# Side-chain replacements in a minibinder for an archaeal HEPN domain protein

A tyrosine on a target loop lies against a row of binder leucines at one end of this site. The target is a HEPN domain-containing protein from Archaea, possibly a single domain of it, and the binder is a two-helix design of 76 residues. All structures are computed, and every statement about binding is a prediction drawn from a modelled interface, with nothing measured.

Target sequence: MKFEDFIKEGKVRRASKDPALIKSLISAVKNDLLVLEKFKIDDNTKNIAMTNYYEVLRKTIEAIAISEGYKVYSHEAFTFFLKEKKDPIVAEKFDRFRIIRNRINYEGKTISKEESIENVSEIKKIIEALKKKYLE

Starting binder: SSEEFAEVLRLIIAMQRRNVDEQQRLKEELAALRAARGDDGDDDDDDMEDANRDYGQDQSSLRNAEQLYRDFRAQQ

Predicted complex (target, then binder):
């Protein structure tokens, strides 16, 4: 499967860049991180931390896709956007985080506190790298 | 402190409610684009199932945070 297949299926469309939406998403990413950094990861919060940091990463990628003229309606399509147009290593990591988020939300799975801390640390590093490289 | 934790959790819940609203708007926009094209074939079912799954997962995340908040308050 390729990013072009998502365009053919209507899960991604070409759109104008929309600077106001990009600015709104960047502000949301910044504000969400300020809230989440106060949130301690423990046995009660490990799943919530994982799924919320995943969403901040997804918004960051959404802003990048819009800046390149793509409106994306599927989380999976972001993996192929990253793989083909940005960074295949980041794409692989995003796809793992997407699958983990799905398992937590649909399959009643949980991750360990240690795995949540590790994934969250990695997600934060990816967000900062993507912002610096593609949104500044 | 326990009051600081409750405040942060309320902020997370508010953030998640906004995320749910945003995903619902995207789902509605996708449905409108499909309706405008008149394309209700097999591919259309897959598109809407993906959107429903993504939205349903945001709802599940919100429920988890709300439950944690209720559990925390019951201990106070």
């Amino acid at each position: 499967m390729k990013f072009e297949d998502f365009i053919k299926e209507g899960k991604v469309r070409r759109a104008s860049k929309d600077p106001a939406l990009i600015k709104s998403l960047i502000s949301a990413v910044k504000n969400d991180l300020l809230v989440l950094e106060k949130f301690k990861i423990d046995d009660n919060t490990k799943n919530i931390a994982m799924t919320n940091y995943y969403e901040v990463l997804r918004k960051t990628i959404e802003a990048i896709a819009i800046s390149e003229g793509y409106k994306v309606y599927s989380h999976e399509a972001f993996t192929f956007f990253l793989k083909e147009k940005k960074d295949p290593i980041v794409a692989e990591k995003f796809d793992r985080f997407r699958i983990i988020r799905n398992r937590i939300n649909y399959e009643g799975k949980t991750i360990s506190k240690e795995e949540s801390i590790e994934n969250v640390s990695e997600i934060k590093k990816i967000i900062e790298a993507l912002k610096k490289k593609y949104l500044e | 402190s326990s009051e600081e934790f409750a405040e942060v959790l309320r902020l997370i819940i508010a953030m998640q409610r906004r995320n749910v609203d945003e995903q619902q708007r995207l789902k509605e926009e996708l449905a409108a684009l499909r309706a405008a094209r008149g394309d209700d074939g097999d591919d259309d079912d897959d598109d809407m199932e993906d959107a429903n799954r993504d939205y349903g997962q945001d709802q599940s995340s919100l429920r988890n945070a709300e439950q944690l908040y209720r559990d925390f308050r019951a201990q106070q």

The binder's first helix runs from target Val35, Leu36 and Phe39 to that tyrosine, Tyr73. The second returns past target Lys11 and the stretch from Arg101 to Tyr106. Each round makes replacements in the parent sequence, the best binder so far, and is compared with it. They carry forward only where stated.

1. What follows from Leu9Asp and Asp58Asn? Predicted affinity is far lower. Binder Leu9 rests on target Phe39 in the parent sequence, and Asp58 forms a salt bridge with target Arg101. The variant cannot be placed reliably, so its contacts are unknown. Putting a charge beside an aromatic ring and removing an ion pair could both be costly.

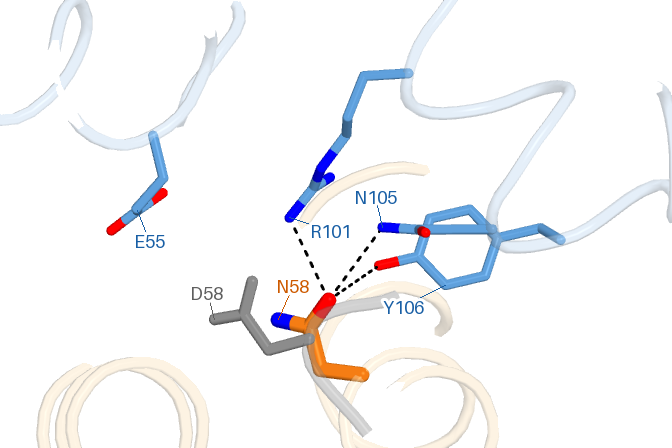
Asp58Asn, with the old side chain gray, the new one orange, and target Glu55, Arg101, Asn105 and Tyr106 blue. The close-ups each come from a single predicted structure, whose polar contacts are dashed; only those that persist from model to model count as bonds in the text.

2. How do Gln23Ser and Ser61Pro fare? Computed binding goes down. Position 23 has little contact before or after. Pro61 still touches target Asn105 but lacks serine's hydrogen bond to it, and proline may also strain the second helix.

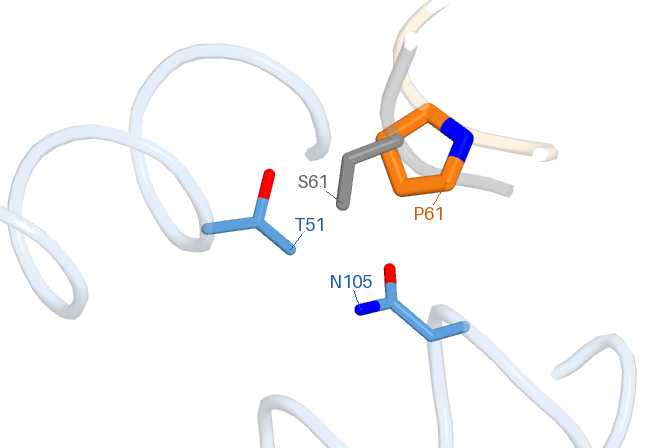
Ser61Pro beside target Thr51 and Asn105.

3. What do Leu9Val and Leu30Ser bring? A predicted loss. Ser30 keeps the contact with target Tyr73, but the shorter Val9 hardly reaches target Phe39, and binder Phe5 leaves that ring too. Thinner hydrophobic cover is a plausible cause.

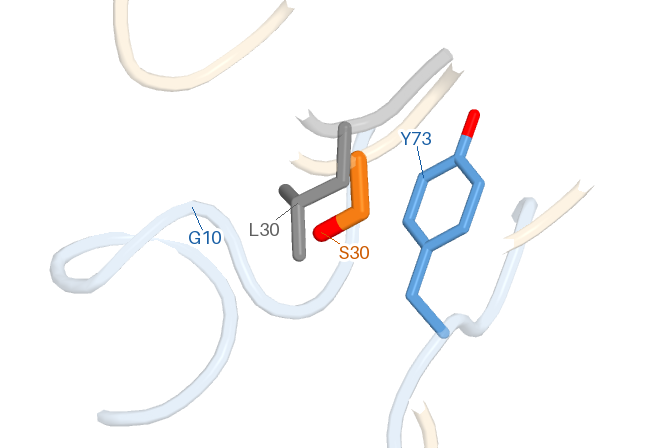
Leu30Ser beside target Gly10 and Tyr73.

4. What happens with Leu30Phe, Ser61Arg and Ala65Gly? Predicted affinity decreases. Phe30 reaches target Lys11 as well as Tyr73, whereas Arg61 gives up the hydrogen bond to target Asn105. Position 65 only grazes target Ile48 either way, though glycine could loosen the helix.

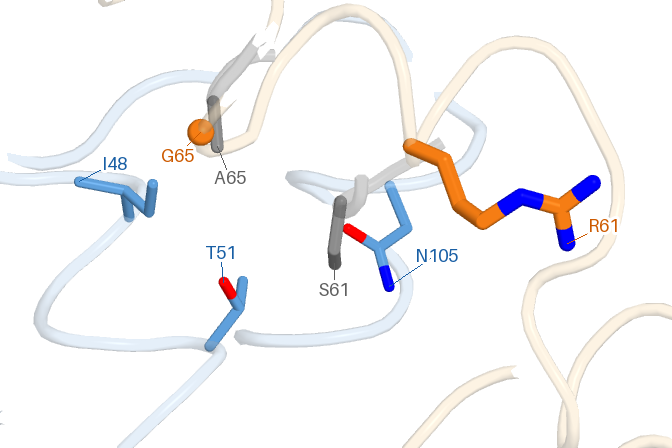
Ser61Arg and Ala65Gly near target Ile48, Thr51 and Asn105.

5. What about Ile12Lys with Leu68Phe? The design is much less likely to bind, by the model. Ile12 normally lies against target Leu36 and Phe39, and Leu68 against target Asn44 and Ile48. No trustworthy arrangement emerges for the variant. Lysine's charge probably suits the nonpolar patch poorly, although the bulkier Phe68 may contribute.

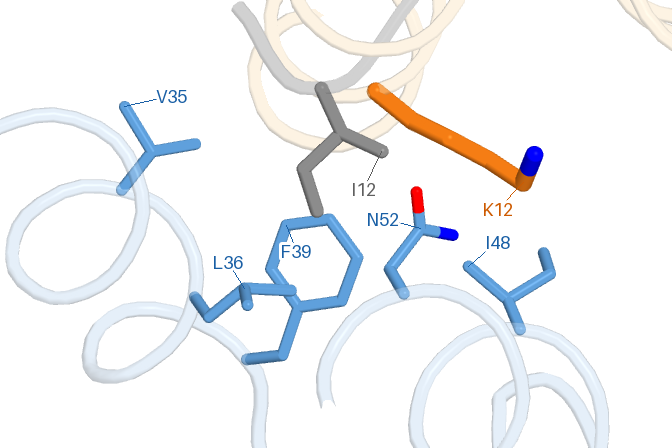
Ile12Lys among target Val35, Leu36, Phe39, Ile48 and Asn52.

6. Where do Leu9Arg and Leu30Phe lead? To a large predicted loss. Phe30 again adds target Lys11 to its contacts, but Arg9 abandons target Phe39, and binder Phe5 and Ile12 also lose packing. Together with rounds 1 and 3, this suggests that position 9 needs leucine's reach and nonpolar surface.

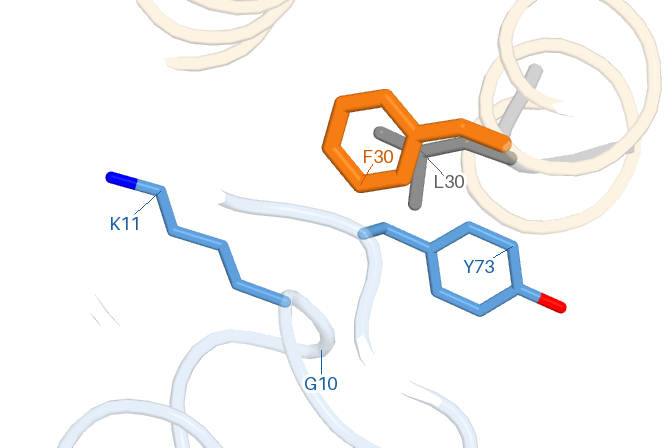
Leu30Phe beside target Gly10, Lys11 and Tyr73.

7. What is the effect of Met15Arg and Gln57Glu? Predicted affinity is lower. Arg15 gains a salt bridge to target Asp32 and hydrogen bonds to target Asn52, but leaves target Leu36 and approaches the positive Lys59. Glu57 loses glutamine's hydrogen bonds to target Arg101, Asn102 and Asn105. The new bonds apparently fail to cover these costs.

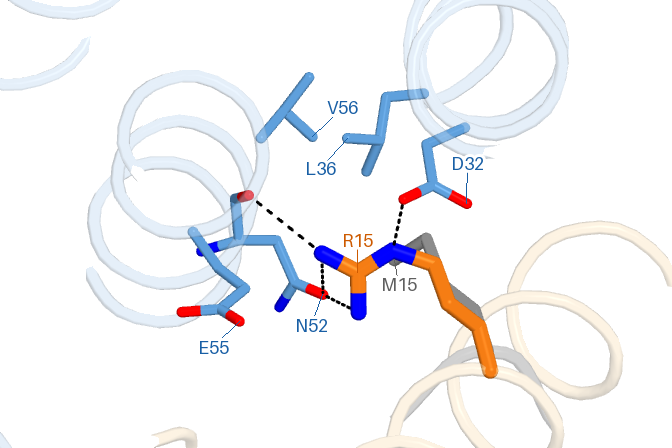
Met15Arg among target Asp32, Leu36, Asn52, Glu55 and Val56.

8. How do Ala51Ile, Arg53Ile and Asn64Gln fare together? Computed binding goes up, and all three enter the parent sequence. Ile53 keeps arginine's contact with target Tyr106, adds Asn102, and hydrogen-bonds through its backbone to target Arg101 and Tyr106. Removing a positive charge near Arg101 may help. Gln64 settles against target Ile48, which asparagine only brushes, while position 51 has no lasting contact before or after. The credit cannot be divided.

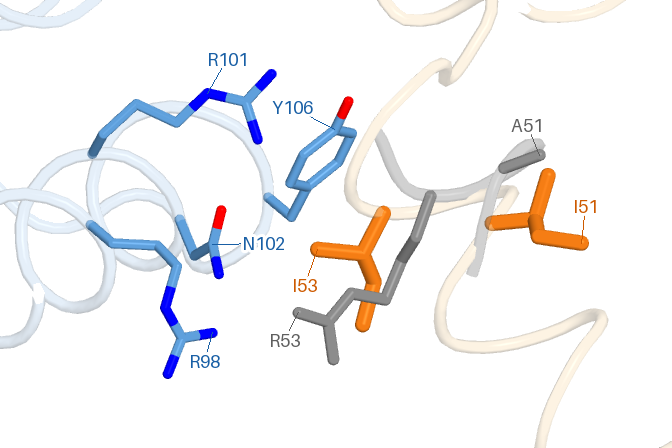
Arg53Ile and Ala51Ile with target Arg98, Arg101, Asn102 and Tyr106.

9. What comes of Ile12Met, Asp58Leu and Gln64Val? Predicted affinity decreases sharply. Ile12 spans target Val35, Leu36 and Phe39, whereas Met12 retains only Phe39, and Val64 scarcely reaches target Ile48. Position 58 has no stable partner in either model. Poorer packing may be responsible, but the whole binder also shifts.

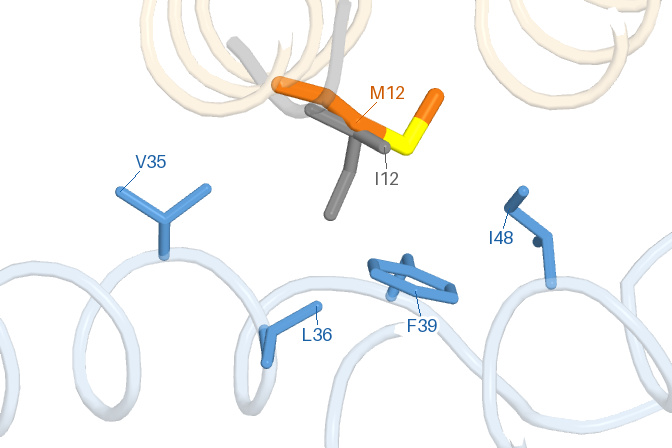
Ile12Met among target Val35, Leu36, Phe39 and Ile48.

10. What do Arg37Lys and Ile53Leu do? Computed binding is about level, so the parent sequence stays. Lys37 drops a hydrogen bond to the backbone of target Lys8 and sits near the like-charged target Arg13. Leu53 loses the backbone hydrogen bonds but still leans on target Tyr106. Packing regained along the first helix may compensate.

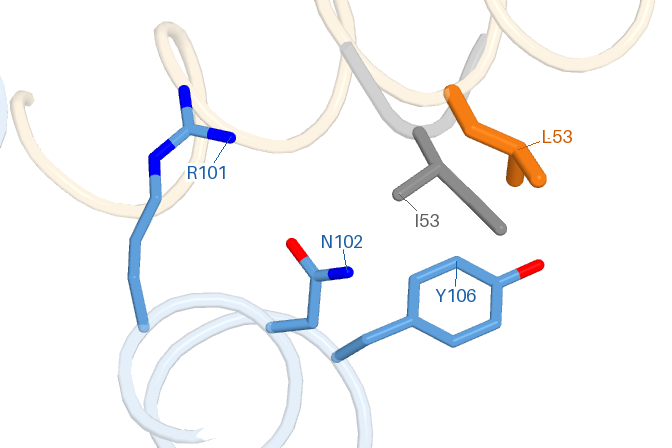
Ile53Leu beside target Arg101, Asn102 and Tyr106.

11. What results from Leu30Phe and Gln57Ser? Predicted affinity is higher, and both replacements carry forward. Phe30 extends leucine's contact with target Tyr73 to Gly10 and Lys11. Gln57 has no persistent contact in the parent sequence, whereas Ser57 hydrogen-bonds to target Arg101, Asn102 and Asn105, with backbone bonds to Asn105 and Tyr106. A small polar side chain may let the helix sit closer. Neither replacement is tested alone, and Phe30 also appears in the losses of rounds 4 and 6.

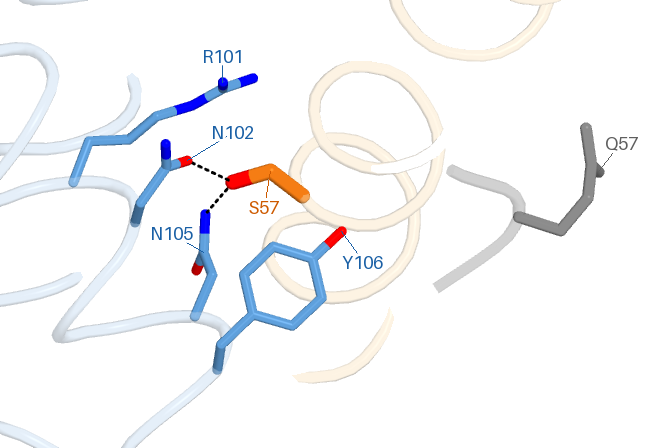
Gln57Ser, with the old binder laid onto the new pose, beside target Arg101, Asn102, Asn105 and Tyr106.

12. How does the design respond to Met15Ser, Leu26Ile and Ser61Gly? With a predicted loss. Ser15 trades methionine's packing against target Asp32, Val35 and Leu36 for a hydrogen bond to Asp32, probably leaving nonpolar surface uncovered. Gly61 loses the bond to target Asn105, while Ile26 remains on target Tyr73.

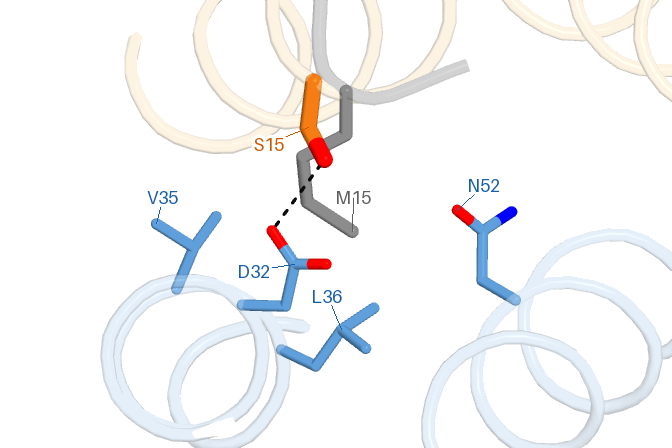
Met15Ser among target Asp32, Val35, Leu36 and Asn52.

13. What about Asp47Pro with Ile51Asn? Computed binding goes down. Pro47 removes a salt bridge to target Lys11. Ile51, which by now lies against target Tyr73 and Ser74, gives way to an asparagine that hydrogen-bonds to Lys11 instead. That seems a poor exchange for an ion pair and nonpolar packing.

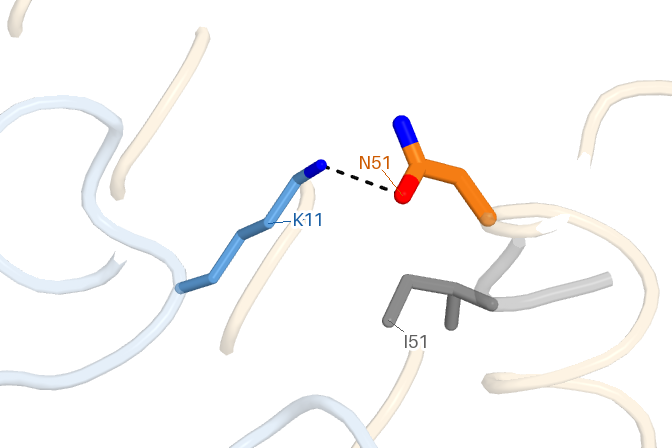
Ile51Asn, with the old binder laid onto the new pose, beside target Lys11.

14. What follows from Arg18Met, Asn52Pro and Ser57Asn? The model makes this design far less likely to bind. Binder positions 18 and 52 have little contact to lose, although proline may disturb the second helix. Asn57 forfeits serine's hydrogen-bond network and merely skims target Arg101, consistent with limited room there.

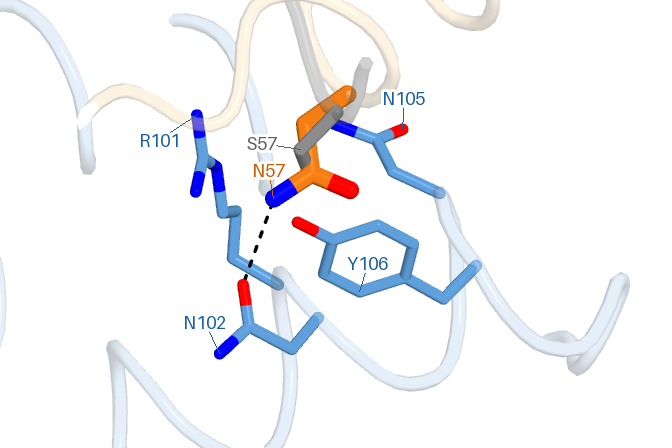
Ser57Asn beside target Arg101, Asn102, Asn105 and Tyr106.

15. How do Gln23Glu and Phe30Lys fare? Predicted affinity decreases. Glu23 loses the hydrogen bond to target His75. Lys30 still touches target Lys11 and Tyr73 but not Gly10, and binder Ile51 loses its packing nearby. A flexible, positive chain may fill this space less well than a ring.

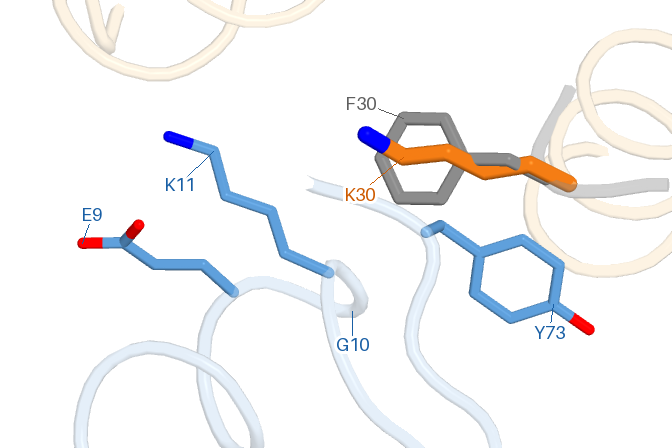
Phe30Lys among target Glu9, Gly10, Lys11 and Tyr73.

16. What happens with Glu29Gln and Phe30Tyr? Predicted affinity is essentially unchanged, and neither is kept. Gln29 stays against target Tyr73 but loses the hydrogen bond to it and the salt bridge to target Arg13. Tyr30 preserves the ring's contacts and adds a hydrogen bond to the backbone of target Glu9. The effects may cancel, or both may be small.

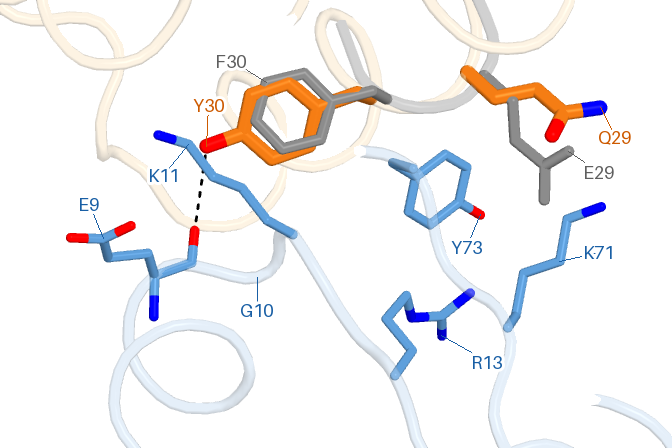
Phe30Tyr and Glu29Gln with target Glu9, Gly10, Lys11, Arg13, Lys71 and Tyr73.

17. What do Met15Ser, Gln23Asp and Ser61Gly bring? Computed binding goes down. Asp23 keeps the bond to target His75 and pairs with target Arg101, though close to the negative Glu55. Gly61 now bonds to target Asn105 backbone to backbone. Ser15 again swaps methionine's packing for a bond to target Asp32, a plausible cost, but as in round 12 it cannot be separated from Ser61Gly.

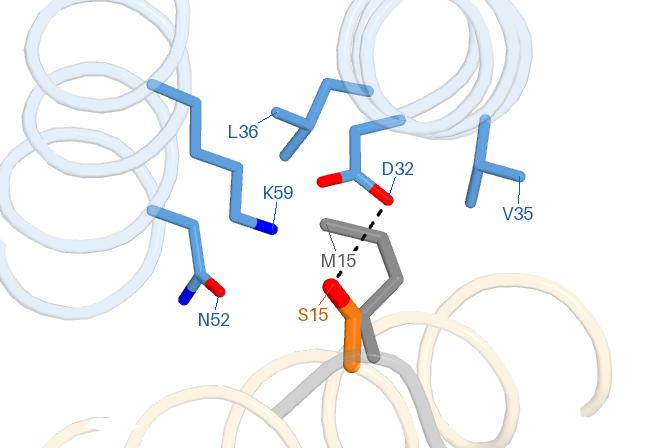
Met15Ser among target Asp32, Val35, Leu36, Asn52 and Lys59.

The best design overall comes from round 11. It carries Leu30Phe, Ala51Ile, Arg53Ile, Gln57Ser and Asn64Gln, and its predicted affinity is higher than that of the starting binder.

Final binder: SSEEFAEVLRLIIAMQRRNVDEQQRLKEEFAALRAARGDDGDDDDDDMEDINIDYGSDQSSLRQAEQLYRDFRAQQ

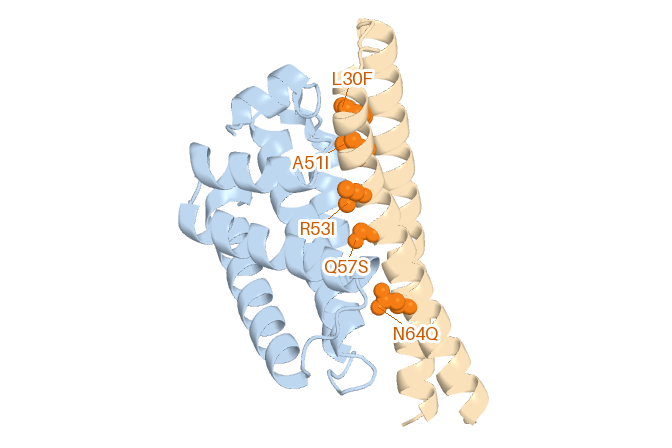
The whole final complex, with the target pale blue, the binder pale orange, and side chains that differ from the start as orange spheres.

Because replacements always come in groups, this target's preferences are inferred. Over target Val35, Leu36 and Phe39, the predictions favor a nonpolar binder face built from Phe5, Leu9, Ile12 and Met15. Around target Tyr73, they favor an aromatic ring at binder position 30 with aliphatic neighbors at 26, 33 and 51, and acidic residues at 47 and 50 to meet target Lys11.

Along target Arg101 to Tyr106, they favor isoleucine or leucine at binder position 53 and small hydrogen-bonding serines at 57 and 61. They disfavor charged or shortened side chains on the nonpolar face, larger residues at 57, and proline or glycine at the positions tried in the second helix.